# Mutating a nanobody against a Tannerella serpentiformis DUF4406 protein

The target was the DUF4406 domain-containing protein of Tannerella serpentiformis.

Target sequence: MIIYISGRITGLPFHIAAGRFAIAACRLRDLGHHPVNPIDNGLPRDATWAEHMRADLATLKACDGVCMLRGWEQSRGAQIERRAALKRGMPIYTFSEDRQLIPLTDATNRNPITTTHR

Starting nanobody, numbered sequentially along the chain: QVQLVETGGGLVQPGGSLKLSCAASGSISRIGLMGWYRQAPGKQRELVATMASNGSIDSEDSVKGRFTISRDNAKNTVYLQMNSLKPEDTAVYYCNALIGSTSFRFYWGQGTQVTVSS

In silico complex, binder last:
Amino acid sequence: MIIYISGRITGLPFHIAAGRFAIAACRLRDLGHHPVNPIDNGLPRDATWAEHMRADLATLKACDGVCMLRGWEQSRGAQIERRAALKRGMPIYTFSEDRQLIPLTDATNRNPITTTHR
Amino acid sequence: QVQLVETGGGLVQPGGSLKLSCAASGSISRIGLMGWYRQAPGKQRELVATMASNGSIDSEDSVKGRFTISRDNAKNTVYLQMNSLKPEDTAVYYCNALIGSTSFRFYWGQGTQVTVSS
């Protein structure tokens, strides 16, 4: 599958975020997938957050699924990407502790009755 | 090595039309996304229209109904038909593509000038 990598970038040193995305890309390749890493899309350095989001969402729509990295809940951009994937009916994944690609709902929805409000 | 070559820019009167072309050449494996960005002097580079290989289209609201994106997959070429051109459409137009096999990378053309002047 062609899998878009989504995760926190803002609020981290760039090399830390870039390293996390690169590790995720390697893991996806090892599992037989084709990662798309949006972190260096070649936009000018002065591009606004909004222009980056437009480019990233266009890129996400070209993929077969989305992989949410740990800490995505703390990122407005990753939350927007998750919602866009949901609206498109795209499969949404994360990594398990043993580095397998699993549905995000299995990792985050431990008490579904208490989380069905809204 | 991948190279993107834009053609079709030029000078046109308000209300006129132009058709831009962008051909990808070199070591082309799989094209996930092709499209167009523009940058006017002193402004941010902005997404104009993109088309994914799965048929997904994104376009900026200000160009909807006036610009049409299309592809010729056999020629690895994307087109932008620009109708009802306005002075605010004056910019350098850049081709952008997401291309890869095991991993995907972003590529940019050198740009073509579009000038809409009375």

All structures and changes in binding described here were computed, not measured.

## 1. N54S and F106Y

This variant came out far behind the starting design in the prediction. Binder N54 in CDR2 had hydrogen-bonded to the backbone of target K61, while F106 in CDR3 had packed against target D40, N41 and T59. Serine has less reach and tyrosine adds a hydroxyl, so either might have spoiled the fit. With no reliable pose to inspect, the cause stayed open, and the starting design remained the incumbent.

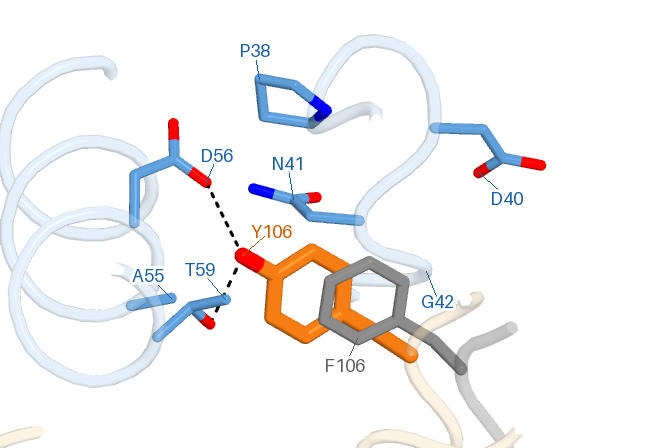
F106Y near target D40, N41 and T59, with the old side chain gray, the new one orange and target residues blue. These views use one predicted model apiece and draw its polar contacts as dashes; the text goes by what most predictions agree on, which may be fewer bonds.

## 2. L33V and A52V

The modelled interface deteriorated sharply with these mutations. Binder L33 in CDR1 and A52 in CDR2 had both rested on target A62, a small nonpolar residue in a helix. Valine shortened one side chain and enlarged the other, perhaps upsetting a close fit. The variant could not be placed with confidence and was dropped.

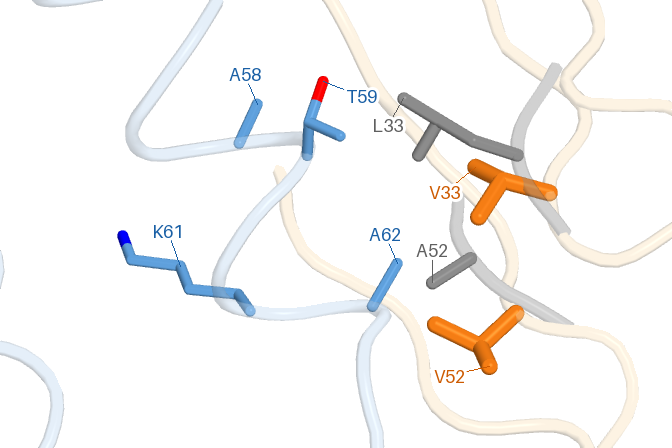
L33V and A52V beside target A58, T59, K61 and A62.

## 3. D58W and S103W

The double tryptophan variant fell far behind in the prediction. Binder D58 in CDR2 had packed on target A58 and K61 and formed a salt bridge with that lysine; S103 in CDR3 had hydrogen-bonded to target R29. Bulky, uncharged rings are plausibly poor substitutes beside these basic residues. No dependable pose emerged, and neither mutation was kept.

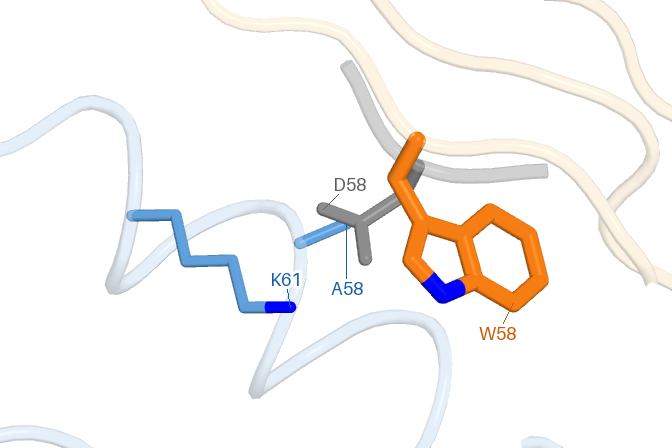
D58W near target A58 and K61, with the variant laid onto the earlier design's pose.

## 4. R30V and S103H

In the prediction, this pair came out well behind the incumbent. Binder R30 in CDR1 had lain against target I2, which a short valine may have failed to reach. Histidine at 103 replaced the small hydroxyl that had bonded to target R29. The variant's placement was uncertain, leaving both explanations tentative, and it was discarded.

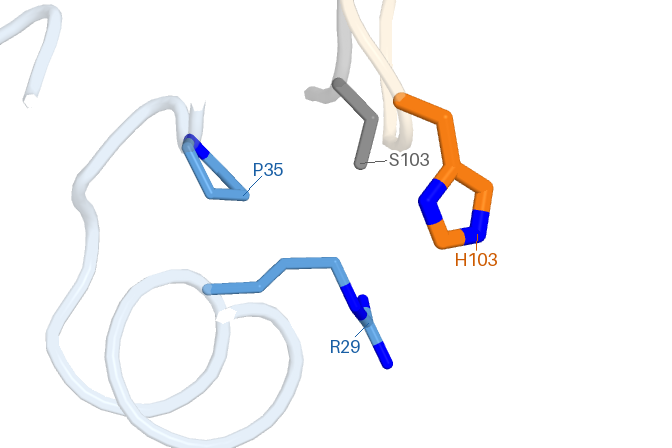
S103H beside target R29 and P35.

## 5. L98A and S101G

Making these CDR3 residues smaller caused the modelled interface to deteriorate severely. Binder L98 had packed on target V36, and S101 had made a backbone hydrogen bond to target H34. Alanine offers less nonpolar surface, and glycine may have loosened the loop. No trustworthy complex was obtained, so the incumbent stood.

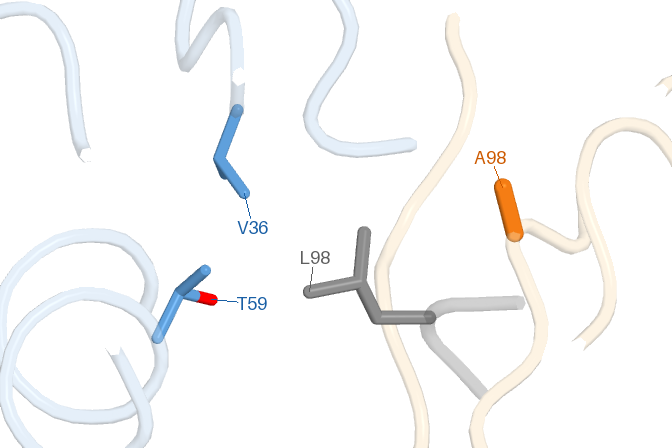
L98A near target V36 and T59.

## 6. S101G and F106H

This variant came out far behind in the prediction, although its contacts could be read. Binder G101 no longer held the bond to target H34, or any stable contact. H106 packed on target N41 and T59 and hydrogen-bonded to T59, but lacked the phenylalanine's contact with D40. Binder D58 also stopped packing on target A58 and K61. The new hydrogen bond apparently could not offset these losses, and the pair was rejected.

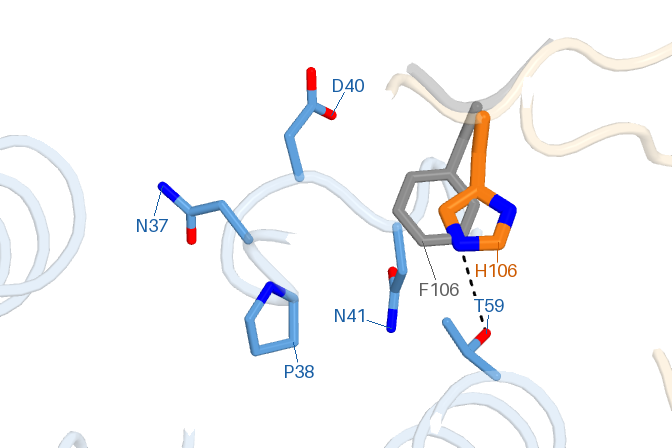
F106H among target N37, P38, D40, N41 and T59.

## 7. D58N and F106H

A large deterioration of the modelled interface followed these mutations. Asparagine kept the shape of binder D58 but removed the charge that paired with target K61. Histidine again put a smaller, more polar ring in place of F106. Either could have mattered, and the pose was too uncertain to say. The incumbent was retained.

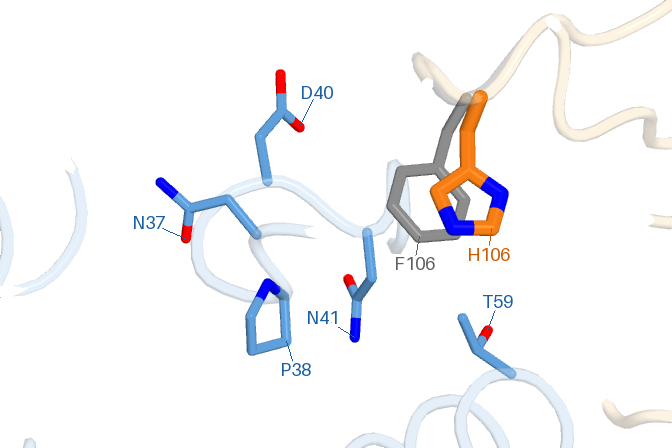
F106H with target N37, P38, D40, N41 and T59 around it.

## 8. R30N and T102H

The prediction put this variant far behind the incumbent. Asparagine removed the charge and long stem of binder R30, which had contacted target I2. Binder T102 in CDR3 had only grazed target R29, H33, H34 and P35, so the old contacts said little about what histidine would do. The variant found no clear binding position and was set aside.

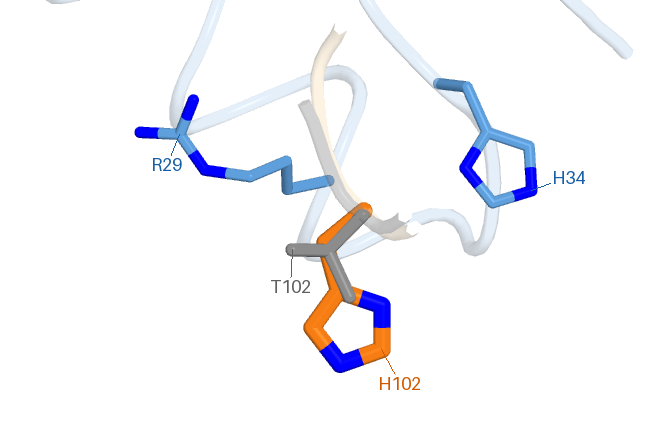
T102H near target R29 and H34.

## 9. D58H and S101G

With this pair, the modelled interface deteriorated greatly. Histidine could not reproduce the salt bridge from binder D58 to target K61, and glycine may have made the CDR3 backbone beside target H34 more mobile. Lacking a credible pose, the variant could not separate these effects. Both mutations were left behind.

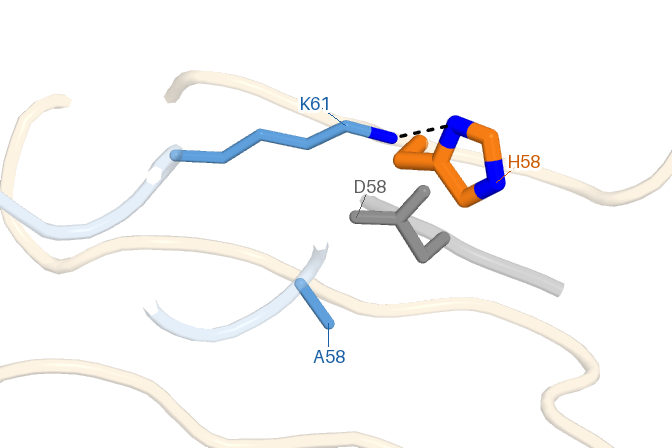
D58H beside target A58 and K61.

## 10. F104T and F106S

Replacing both phenylalanines left the variant far behind in the prediction. Binder F104 in CDR3 had covered target I2, H34 and V36, and its backbone had hydrogen-bonded to that of P35. F106 had occupied the neighbouring patch around target N41. Small polar side chains probably left too much surface uncovered. The complex was not confidently modelled, and the incumbent stayed.

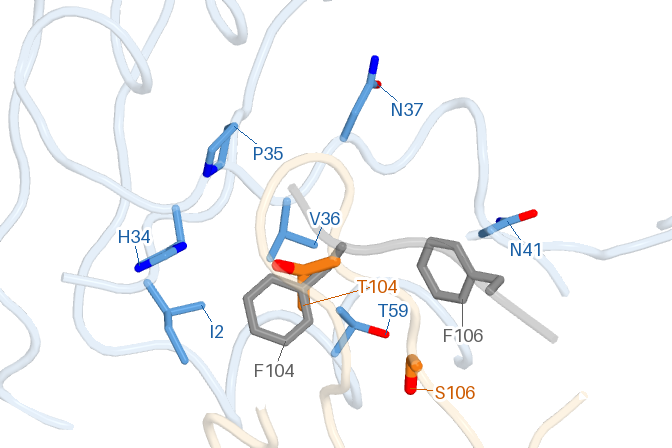
F104T and F106S near target I2, H34, P35, V36, N41 and T59.

## 11. L33F and A52V

Here the modelled interface deteriorated by a wide margin. Both binder residues facing target A62 grew larger, which may have crowded the helix. A52V was shared with variant 2, making it a suspect, but position 33 changed on both occasions. No convincing pose resulted, and the pair was not carried forward.

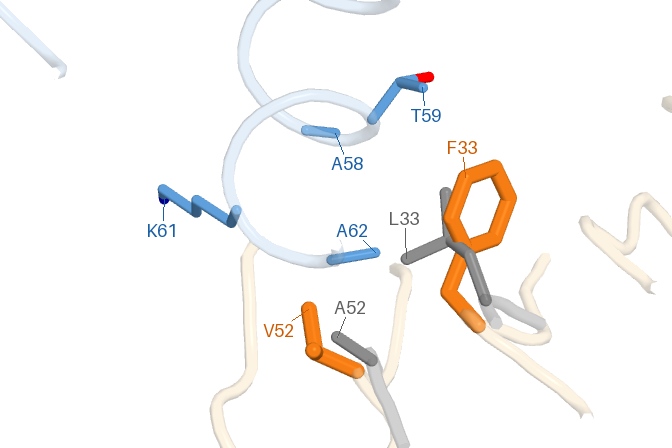
L33F and A52V beside target A58, T59, K61 and A62.

## 12. S56D and T102I

These mutations came out a long way behind in the prediction. Binder S56 in CDR2 had hydrogen-bonded to target R88, so aspartate was a chemically reasonable partner. Isoleucine removed the hydroxyl of binder T102, which had only brushed the target. The old contacts did not explain the result, and the new ones were unreliable. The starting design remained the incumbent.

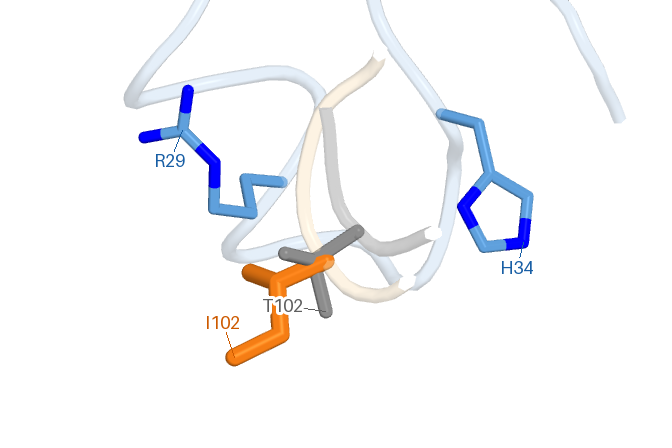
T102I near target R29 and H34.

## 13. L33I and F106L

The modelled interface deteriorated heavily, even though both positions stayed hydrophobic. Isoleucine moved the branch point of binder L33 beside target A62, and leucine replaced the flat ring against target D40, N41 and T59. This suggested that shape mattered at one site or both, though no settled pose confirmed it. The variant was dropped.

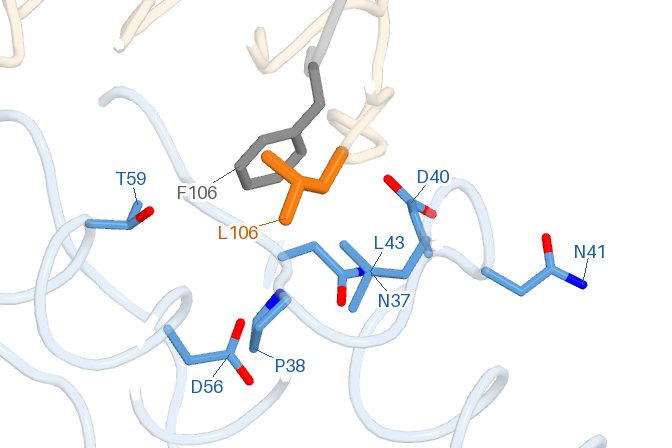
F106L among target P38, D40, N41, L43 and T59.

## 14. D58Y and S101E

This combination finished far behind the incumbent in the prediction. Tyrosine removed binder D58's charge pairing with target K61, while glutamate put a long acidic side chain where S101 had bonded to target H34 through its backbone. The placement was doubtful and neither mutation was kept. Every replacement of D58 had fared badly, consistent with a useful salt bridge, though none was tested alone.

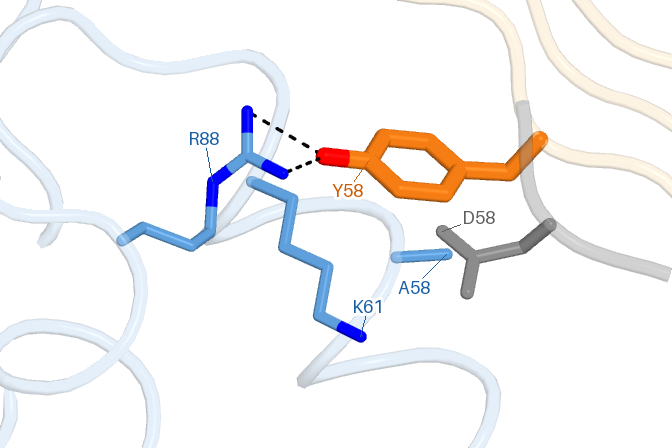
D58Y near target A58, K61 and R88.

## 15. S56T and S101D

The modelled interface improved with this pair. Binder T56 kept the hydrogen bond to target R88 and also packed on K61, plausibly through its added methyl group. D101 preserved the backbone hydrogen bond to target H34. In the framework, binder Q44 gained a hydrogen bond to the backbone of target T48 and stopped packing on D46. Neither mutation could be credited alone, and both passed into the new incumbent.

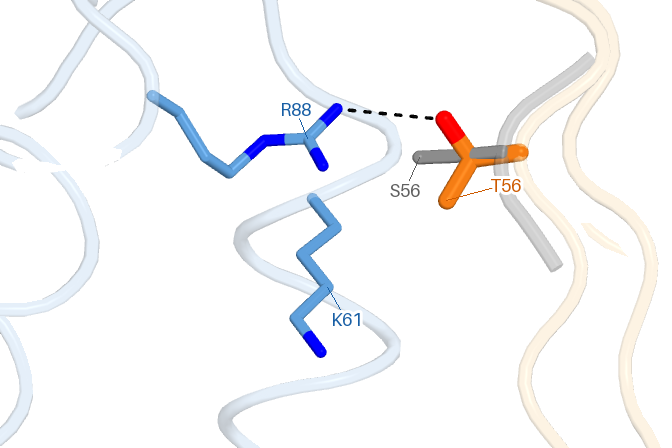
S56T beside target K61 and R88.

## 16. D101S and F106D

Against the new incumbent, this variant came out far behind in the prediction. Binder F106 had been packing on target P38, N41 and T59, and aspartate replaced its ring with a negative charge near target D40. Because serine at 101 had already supported the bond to target H34 in the starting design, F106D seemed the likelier cause. There was no reliable pose to check, and variant 15 remained the incumbent.

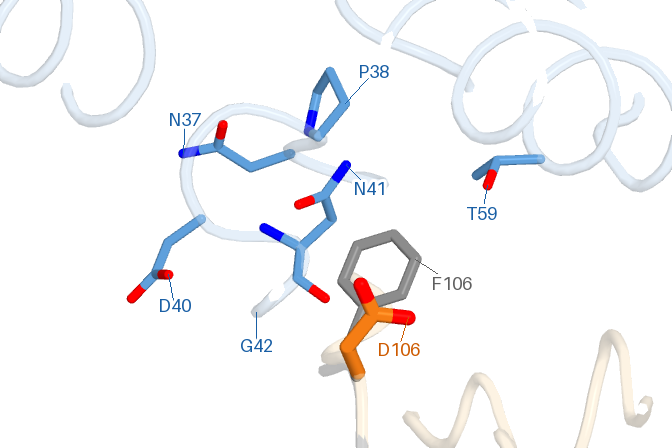
F106D near target P38, D40, N41 and T59, with the variant laid onto the earlier design's pose.

## 17. G32L and S103E

This variant came out ahead of the incumbent in the prediction. Binder G32 in CDR1 had scarcely reached target A62, whereas leucine packed on both A62 and I2. Binder S103, which in the incumbent lay against target P35, became a glutamate that formed a salt bridge with R29. Some packing was lost: binder L33 on target A62, L98 on V36 and F106 on T59. The new nonpolar and charged contacts apparently outweighed this, although their shares were not separated. Both mutations were kept.

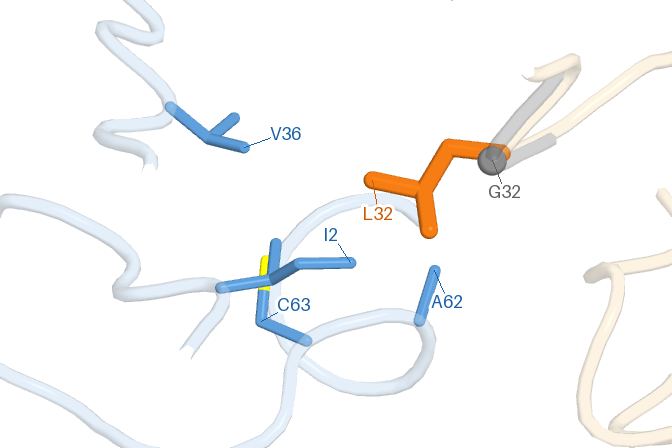
G32L among target I2, V36, A62 and C63.

## What the target wants from a binder

Variant 17 was the best design overall. Carrying G32L, S56T, S101D and S103E, it came out far ahead of the start in the prediction, with a confidently modelled interface.

Final sequence: QVQLVETGGGLVQPGGSLKLSCAASGSISRILLMGWYRQAPGKQRELVATMASNGTIDSEDSVKGRFTISRDNAKNTVYLQMNSLKPEDTAVYYCNALIGDTEFRFYWGQGTQVTVSS

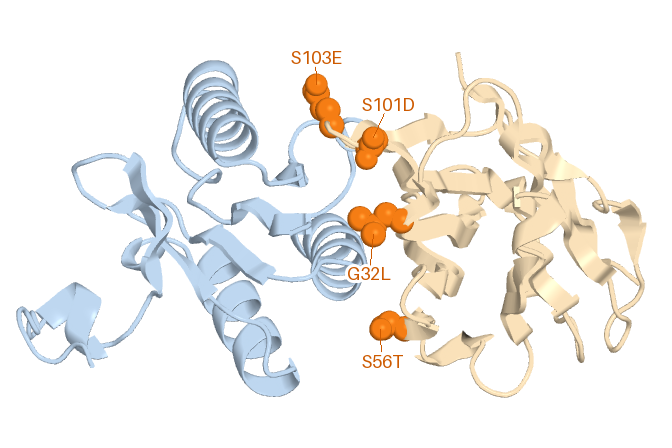
The whole final complex, with the target pale blue, the binder pale orange and side chains that differ from the start as orange spheres.

The predictions favored nonpolar cover for target I2, V36 and A62, supplied by binder L32, F104, a small A52 and the long side chain of R30, with L33 on target A58. They also favored acidic or polar partners for the target's basic residues: binder D58 for K61, E103 for R29 and T56 for R88. Binder N54 bonded to the backbone of target K61, and the backbone of D101 to target H34.

The target's loop from P38 to P44 was met largely by rings, with binder F106 on P38 and N41, Y37 on L43, and W108 on G42 and L43. Binder E46 still lay near the like-charged target E51, and no variant tested it.

The predictions argued against replacing binder F104 or F106, removing the charge of D58, putting glycine at 101 or large rings at 103, and reshaping L33 or A52. Because every mutation came with a partner, these cautions applied most firmly to the combinations tried.